# Side-chain replacements in a nanobody against a ketosteroid isomerase-like protein

The target is a ketosteroid isomerase-like protein from Nocardioidaceae.

Target sequence: MSSVTLTRYYAAVDAGDLDGAMALLAPDVRSAILLPGRAVRGEDRQALRDYLTGRGDVVRRHVPLRQTTDGDLEFVYGKVVEDEGTTTGYFLASVRIDEAGLIAAYQVAFDTELSLLPDA

Starting nanobody (VHH), numbered sequentially rather than by an antibody scheme: QVQLVESGGGLVQPGGSLRLSCAASGFTFDEYVMNWVRQPPGKGLEWVSGISTNGKLKTYADSVEGRFTIIRDNDKKMVYLQMTSLKTEDTAVYYCARYKGIFQPLELKHEGQGTQVTVSS

Structure prediction before any mutation:
């Protein structure tokens, strides 16, 4: 089972290692973050740093549940756990990996209620 | 003295377009995240869109995503809202708002007089 760049990105983000997370992104990475009630769109790596720093002081973990790759695409289905262990929602994230091994495009959709998996 | 002056509102038919402008003065414009908020008739403030200090991160409420575009010009100290495919539920007074360090404001506010957008057949 090959490792995916997206889970390394989330691990760096969750650890507060923003420099390490940014090192996995292409400088001109484009992003779409689809959240309940709003869409967030970024045009470069700094935009994702700004998004991450602008979310406030909540401790978050991205917990991967299923993952796969297809060519230069990686997909992760997972959940977000905040502060005292509360699951706040579920996500499907997709990235394209460029020839330098960096994330060049990032999409995520997040839902606060529906888990695709039976025991959630 | 901080000033935010909104303009460009008007009466349009459903499906129409408008471009709102917000002229800013009295503060270091490029240090602030800028937002549009609106107040529909008889209701409280509703967040519409936001844009980061360098303009590269943009956020939209689901009700306007794909129809509205937020833009900023730091040299001219302007923020704009390009609105297309307008619907009657877009009827509101529109305000720009500034925030430092917060991308999704928890508490909505406004400092200017706003500009009226009315979408009616």
């Amino acid at each position: 089972m090959s490792s995916v760049t997206l889970t390394r990105y989330y691990a760096a983000v969750d650890a507060g290692d923003l420099d390490g997370a940014m090192a996995l992104l292409a400088p001109d990475v484009r992003s779409a973050i689809l959240l309940p009630g709003r869409a967030v769109r970024g045009e470069d790596r700094q935009a994702l740093r700004d998004y991450l720093t602008g979310r406030g002081d909540v401790v978050r973990r991205h917990v991967p549940l299923r993952q796969t790759t297809d060519g230069d695409l990686e997909f992760v289905y997972g959940k977000v756990v905040e502060d005292e262990g509360t699951t706040t929602g579920y996500f499907l994230a997709s990235v394209r990996i460029d020839e330098a091994g960096l994330i060049a495009a990032y999409q995520v959709a997040f839902d606060t209620e529906l888990s695709l998996l039976p025991d959630a | 003295q901080v000033q935010l002056v909104e303009s460009g509102g008007g009466l349009v038919q459903p499906g129409g377009s408008l471009r709102l402008s917000c002229a800013a003065s009295g503060f270091t414009f490029d240090e602030y995240v800028m937002n549009w908020v609106r107040q529909p008739p008889g209701k409280g403030l509703e967040w519409v869109s936001g844009i980061s200090t360098n303009g590269k991160l943009k956020t939209y409420a689901d009700s306007v995503e794909g129809r509205f575009t937020i833009i900023r010009d730091n040299d001219k100290k302007m923020v704009y809202l390009q609105m297309t495919s307008l619907k009657t539920e877009d009827t509101a007074v529109y305000y720009c708002a500034r925030y430092k360090g917060i991308f999704q404001p928890l508490e909505l506010k406004h400092e200017g007089q706003g500009t009226q957008v009315t979408v009616s057949s």

All structures and effects on binding described here come from computer modelling, and none has been measured.

## The CDR2 and CDR3 loops

The first variant is S52E, in the nanobody's CDR2, where Ser52 only grazes the target's Asp50. Predicted affinity falls sharply. The model cannot place this variant on the target with confidence, so there are no new contacts to read. A plausible cause is that glutamate brings both extra length and a negative charge close to an aspartate. The starting design remains the parent, meaning the best design so far and the one on which the next variant is built.

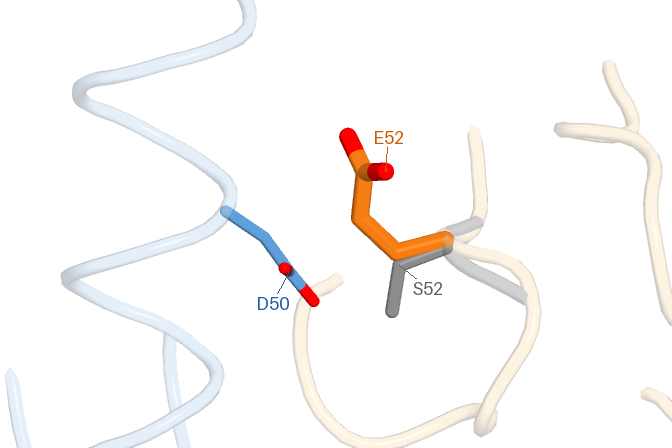
S52E laid onto the parent's pose near target Asp50, with the old side chain in gray, the new one in orange and target residues in blue. Throughout, dashed lines are the polar contacts of just the one model drawn; the text counts only contacts that most of the models share.

S52Y puts an uncharged aromatic ring at the same spot beside the target's Asp50. This is a poorer predicted binder than the parent, though the drop is less severe, and it too lacks a reliable pose. Charge repulsion cannot explain a loss with tyrosine, so the simplest reading of both variants is that position 52 suits a small side chain. Serine stays.

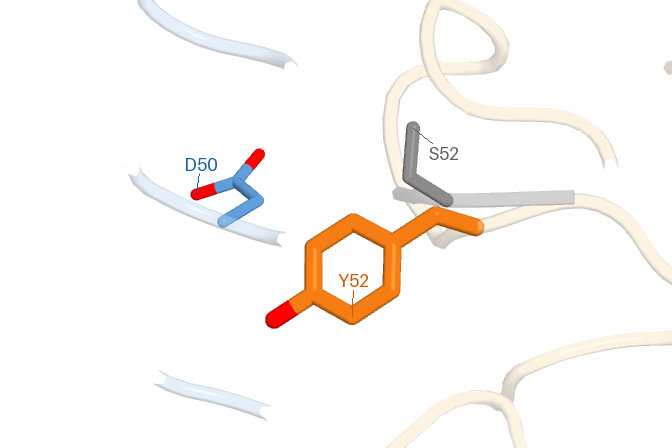
S52Y, shown with Asp50 of the target.

I102F moves to CDR3 and replaces an isoleucine that has no consistent contact with the target. By the model, the variant is much less likely to bind, and no dependable complex emerges. The contacts do not explain this result. The larger ring might alter how the loop folds, but that is a guess.

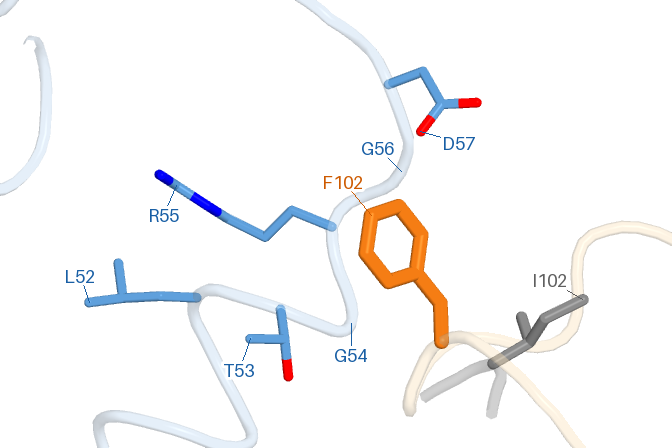
I102F overlaid on the parent's pose, with the target stretch from Leu52 to Asp57.

L57Y+F103Y introduces two tyrosines. The binder's Leu57 sits against the target's Val40, Ala47, Asp50 and Tyr51, where a strand meets a helix, while Phe103 in CDR3 rests on the target's Gly54. The pair is computed to be strongly unfavorable, and the binding geometry becomes uncertain. Tyrosine may be too bulky for the space leucine fills, or the hydroxyl added at 103 may be hard to accommodate. Since both change together, neither can be singled out.

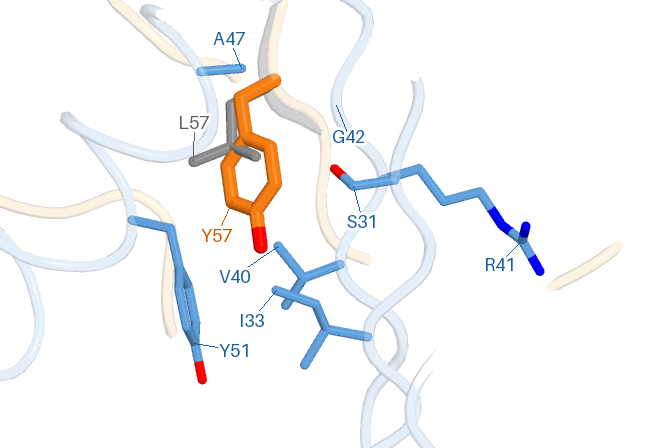
L57Y on the parent's pose, among target residues including Val40, Ala47 and Tyr51.

F103R changes only the ring that lies on the target's Gly54. This variant is expected to be a much weaker binder, and the model finds no convincing placement for it. A glycine in a helix leaves a flat patch of exposed backbone that a ring can cover well. Arginine probably covers it less well, and it would also bring positive charge near the target's Arg55.

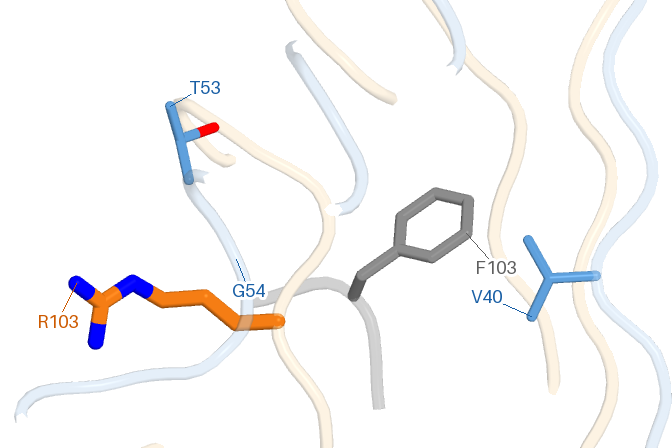
F103R with target Val40, Thr53 and Gly54.

Back in CDR2, K56N replaces a lysine that lies along the target's Glu43 and Asp44 and forms a main-chain hydrogen bond with Glu43. Predicted affinity drops steeply, leaving no trustworthy pose. Asparagine could in principle make the same backbone bond, so the loss more likely comes from the side chain. A long, positive lysine complements this acidic loop in a way that a short, neutral amide cannot.

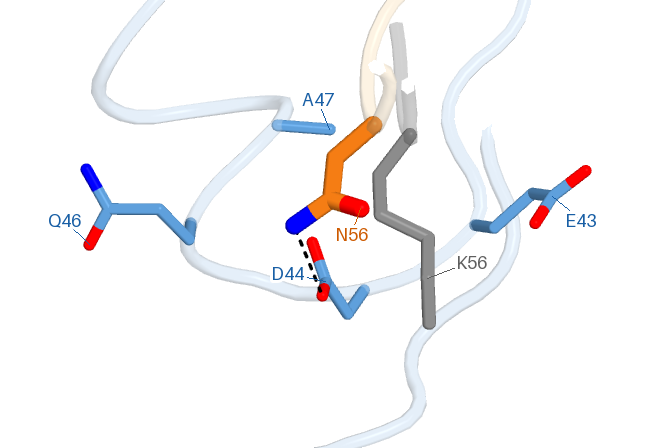
K56N beside target Glu43, Asp44, Gln46 and Ala47.

G101D adds an acidic side chain to CDR3, at a glycine that makes no lasting contact with the target. The result is a far better predicted binder, and it becomes the parent. Asp101 itself only brushes the target's Gly54, which seems too little to account for so large a gain. Replacing a flexible glycine may steady the loop, and a negative charge may suit the neighborhood of the target's Arg55, but the contacts establish neither idea.

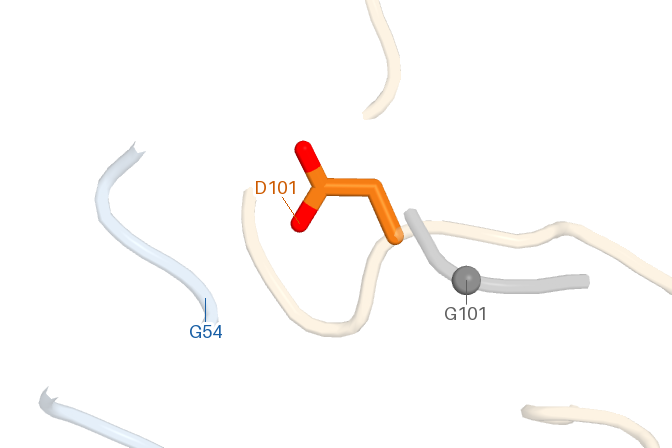
G101D near target Gly54, with the previous binder laid onto the new pose.

## The paired strands and the neighboring helix

K58Y lies in the binder strand that pairs with a strand of the target. In the parent, Lys58 makes a backbone-to-backbone hydrogen bond with the target's Arg41 and a salt bridge with its Glu43. The replacement is computed to be favorable and is carried forward with G101D.

Tyr58 keeps the backbone bond, lies against both Arg41 and Glu43, and hydrogen bonds to Glu43. Elsewhere, the binder's Phe103 loses a contact with the target's Arg55. The likely advantage is that tyrosine offers a broad surface to two long side chains while keeping a polar link to the glutamate, which apparently outweighs the salt bridge.

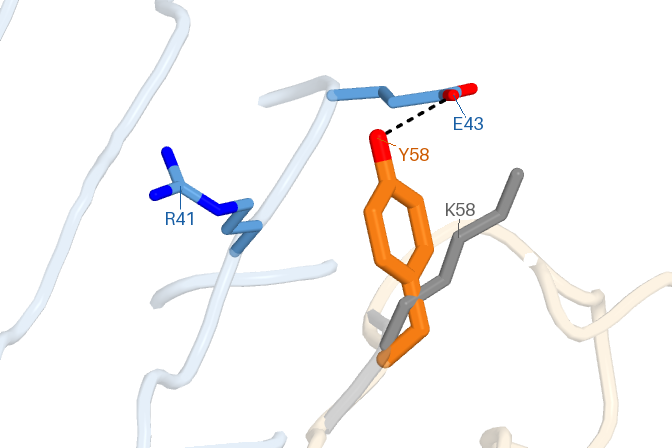
K58Y with Arg41 and Glu43 of the target.

Next door, L57T shortens the leucine that nestles among the target's Val40, Ala47, Asp50 and Tyr51. The variant is much less likely to bind, according to the model, which no longer settles on a clear arrangement. Threonine is smaller, more polar and branched close to the backbone, so it probably leaves this largely nonpolar patch unfilled. This single replacement shows that the predictions depend on position 57 in its own right.

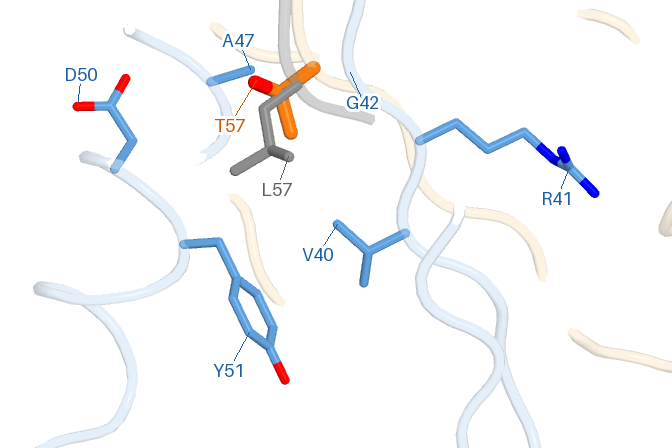
L57T among target Val40, Arg41, Gly42, Ala47, Asp50 and Tyr51.

Y58E exchanges the ring lying on the target's Arg41 and Glu43 for a carboxylate. Predicted affinity falls a long way, and the pose is too uncertain to interpret. Although glutamate could conceivably pair with Arg41, it gives up the ring's surface and faces a like charge in Glu43. Lysine and tyrosine can both donate a hydrogen bond to that residue, whereas a charged glutamate cannot.

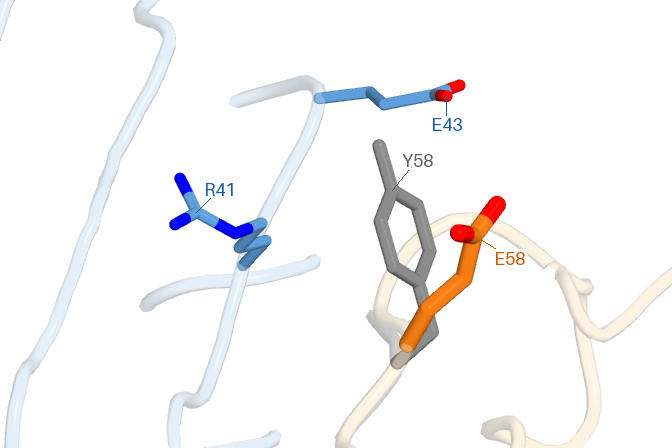
Y58E superimposed on the parent's pose, next to target Arg41 and Glu43.

F103L swaps the ring on the target's Gly54 for a smaller aliphatic side chain. Predicted affinity is essentially unchanged, so the parent keeps Phe103. Leu103 has no persistent contact with the target, which suggests that covering Gly54 is dispensable in this parent. The earlier loss with arginine may therefore owe more to its charge or polarity than to the missing ring, although that variant has a different parent.

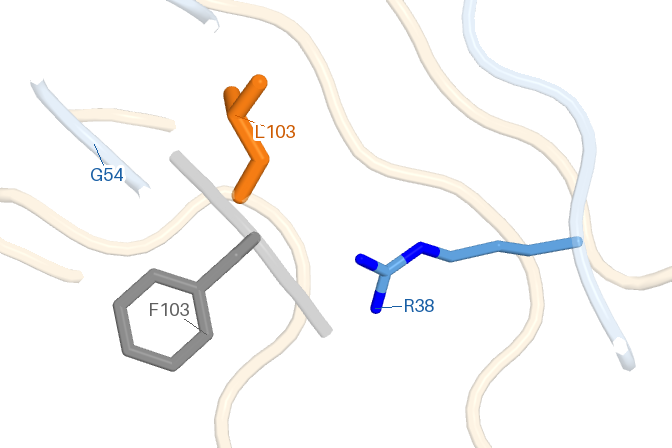
F103L with target Arg38 and Gly54.

Y58D+T59L alters adjacent strand positions. The binder's Tyr58 engages the target's Arg41 and Glu43, and Thr59 leans on the target's Val40. Together the replacements give a far poorer predicted binder with no well-defined docking. An aspartate near Glu43 would fit the pattern seen with Y58E, but Leu59 is not tested alone and its share is unknown.

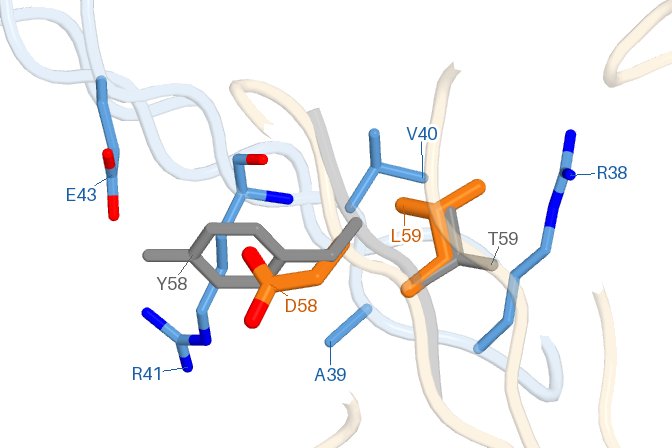
Y58D+T59L placed on the parent's pose, alongside target Arg38 to Arg41 and Glu43.

## Along the target strand from Arg38 to Arg41

Q104E puts a negative charge on a CDR3 residue that just reaches the target's Arg38. The change is computed to be about neutral and is not kept. Glu104 still makes only glancing contact with Arg38, while the binder's Phe103 regains its contact with the target's Arg55. No salt bridge appears at 104, so the opposite charges are presumably not positioned to pair.

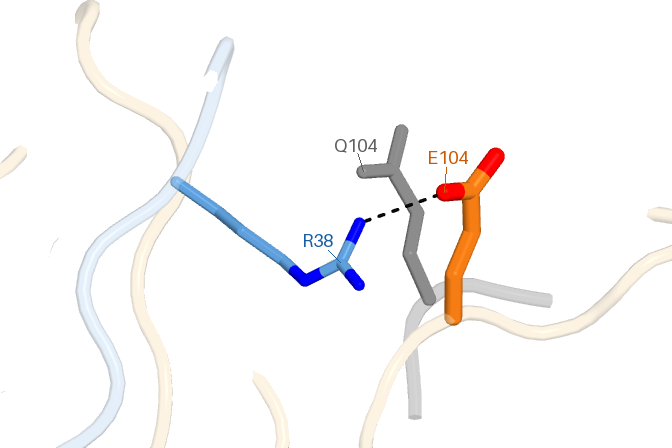
Q104E and the target's Arg38.

Y58V puts a small, strand-favoring residue in place of the tyrosine that covers the target's Arg41 and Glu43. The variant is expected to be a far weaker binder. Here the modelled complex is informative: Val58 retains the backbone hydrogen bond with Arg41 but loses the side-chain packing and the hydrogen bond to Glu43. Strand pairing alone therefore seems insufficient at this position, and the side chain probably needs to reach Glu43 and interact favorably with it.

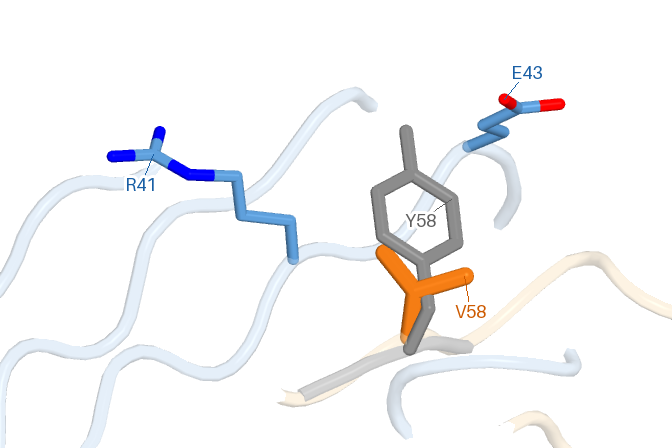
Y58V facing target Arg41 and Glu43.

T59W+P105D combines a strand replacement with one in CDR3. The binder's Thr59 touches the target's Val40, and Pro105 has no stable partner on the target. Predicted affinity rises, and both replacements are kept.

Trp59 still rests on Val40, Asp105 forms a salt bridge with the target's Arg38, and the binder's Ile102 now meets the target's Asp50. The gain could come from the larger nonpolar surface at 59, from the new charge pair, or from a loop that settles differently without proline. This variant cannot separate those possibilities.

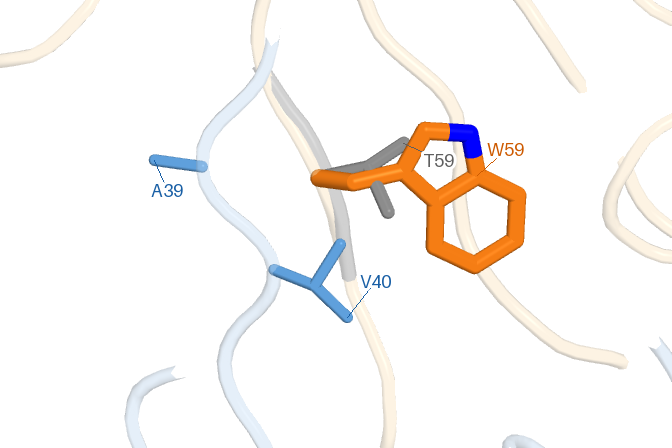
T59W with target Ala39 and Val40.

## What the target wants from a binder

The best design overall is K58Y+T59W+G101D+P105D. It is a far better predicted binder than the starting nanobody, and its interface is modelled with confidence.

Final sequence: QVQLVESGGGLVQPGGSLRLSCAASGFTFDEYVMNWVRQPPGKGLEWVSGISTNGKLYWYADSVEGRFTIIRDNDKKMVYLQMTSLKTEDTAVYYCARYKDIFQDLELKHEGQGTQVTVSS

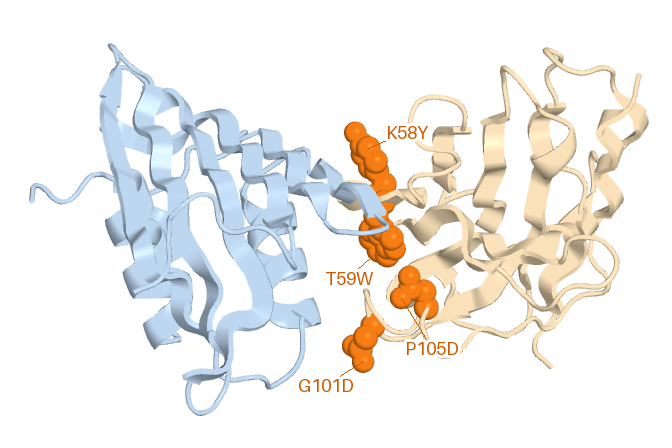
The whole final complex, with the target in pale blue, the binder in pale orange and side chains that differ from the start as orange spheres.

The predictions favor a binder that pairs its backbone with the target's segment from Gly37 to Glu43. Binder residues Lys56, Tyr58, Tyr60 and Asp62 make main-chain hydrogen bonds to the target's Glu43, Arg41, Ala39 and Gly37, respectively. The binder's Trp47 lies against the target's Arg38, and its Glu65 forms a salt bridge with the target's Arg41. Positions 47, 60, 62 and 65 are never varied, so their side-chain preferences are untested.

Along that binder strand, the model prefers a long positive residue at 56 beside the acidic loop, leucine at 57 between the target's strand and helix, and tyrosine at 58 for both packing and hydrogen bonding. In CDR3, Asp101 gives the largest predicted gain despite little direct contact, and position 103 accepts either phenylalanine or leucine. In the final complex, Phe103 touches the target's Arg38, Tyr51, Gly54 and Arg55. Trp59 and Asp105 are favored as a pair.

The predictions argue against large side chains at binder position 52, asparagine at 56, a small polar residue at 57, an acidic or short one at 58, phenylalanine at 102 and arginine at 103. They also favor caution at positions with little visible contact, since replacements at 52, 101 and 102 all shift predicted affinity greatly.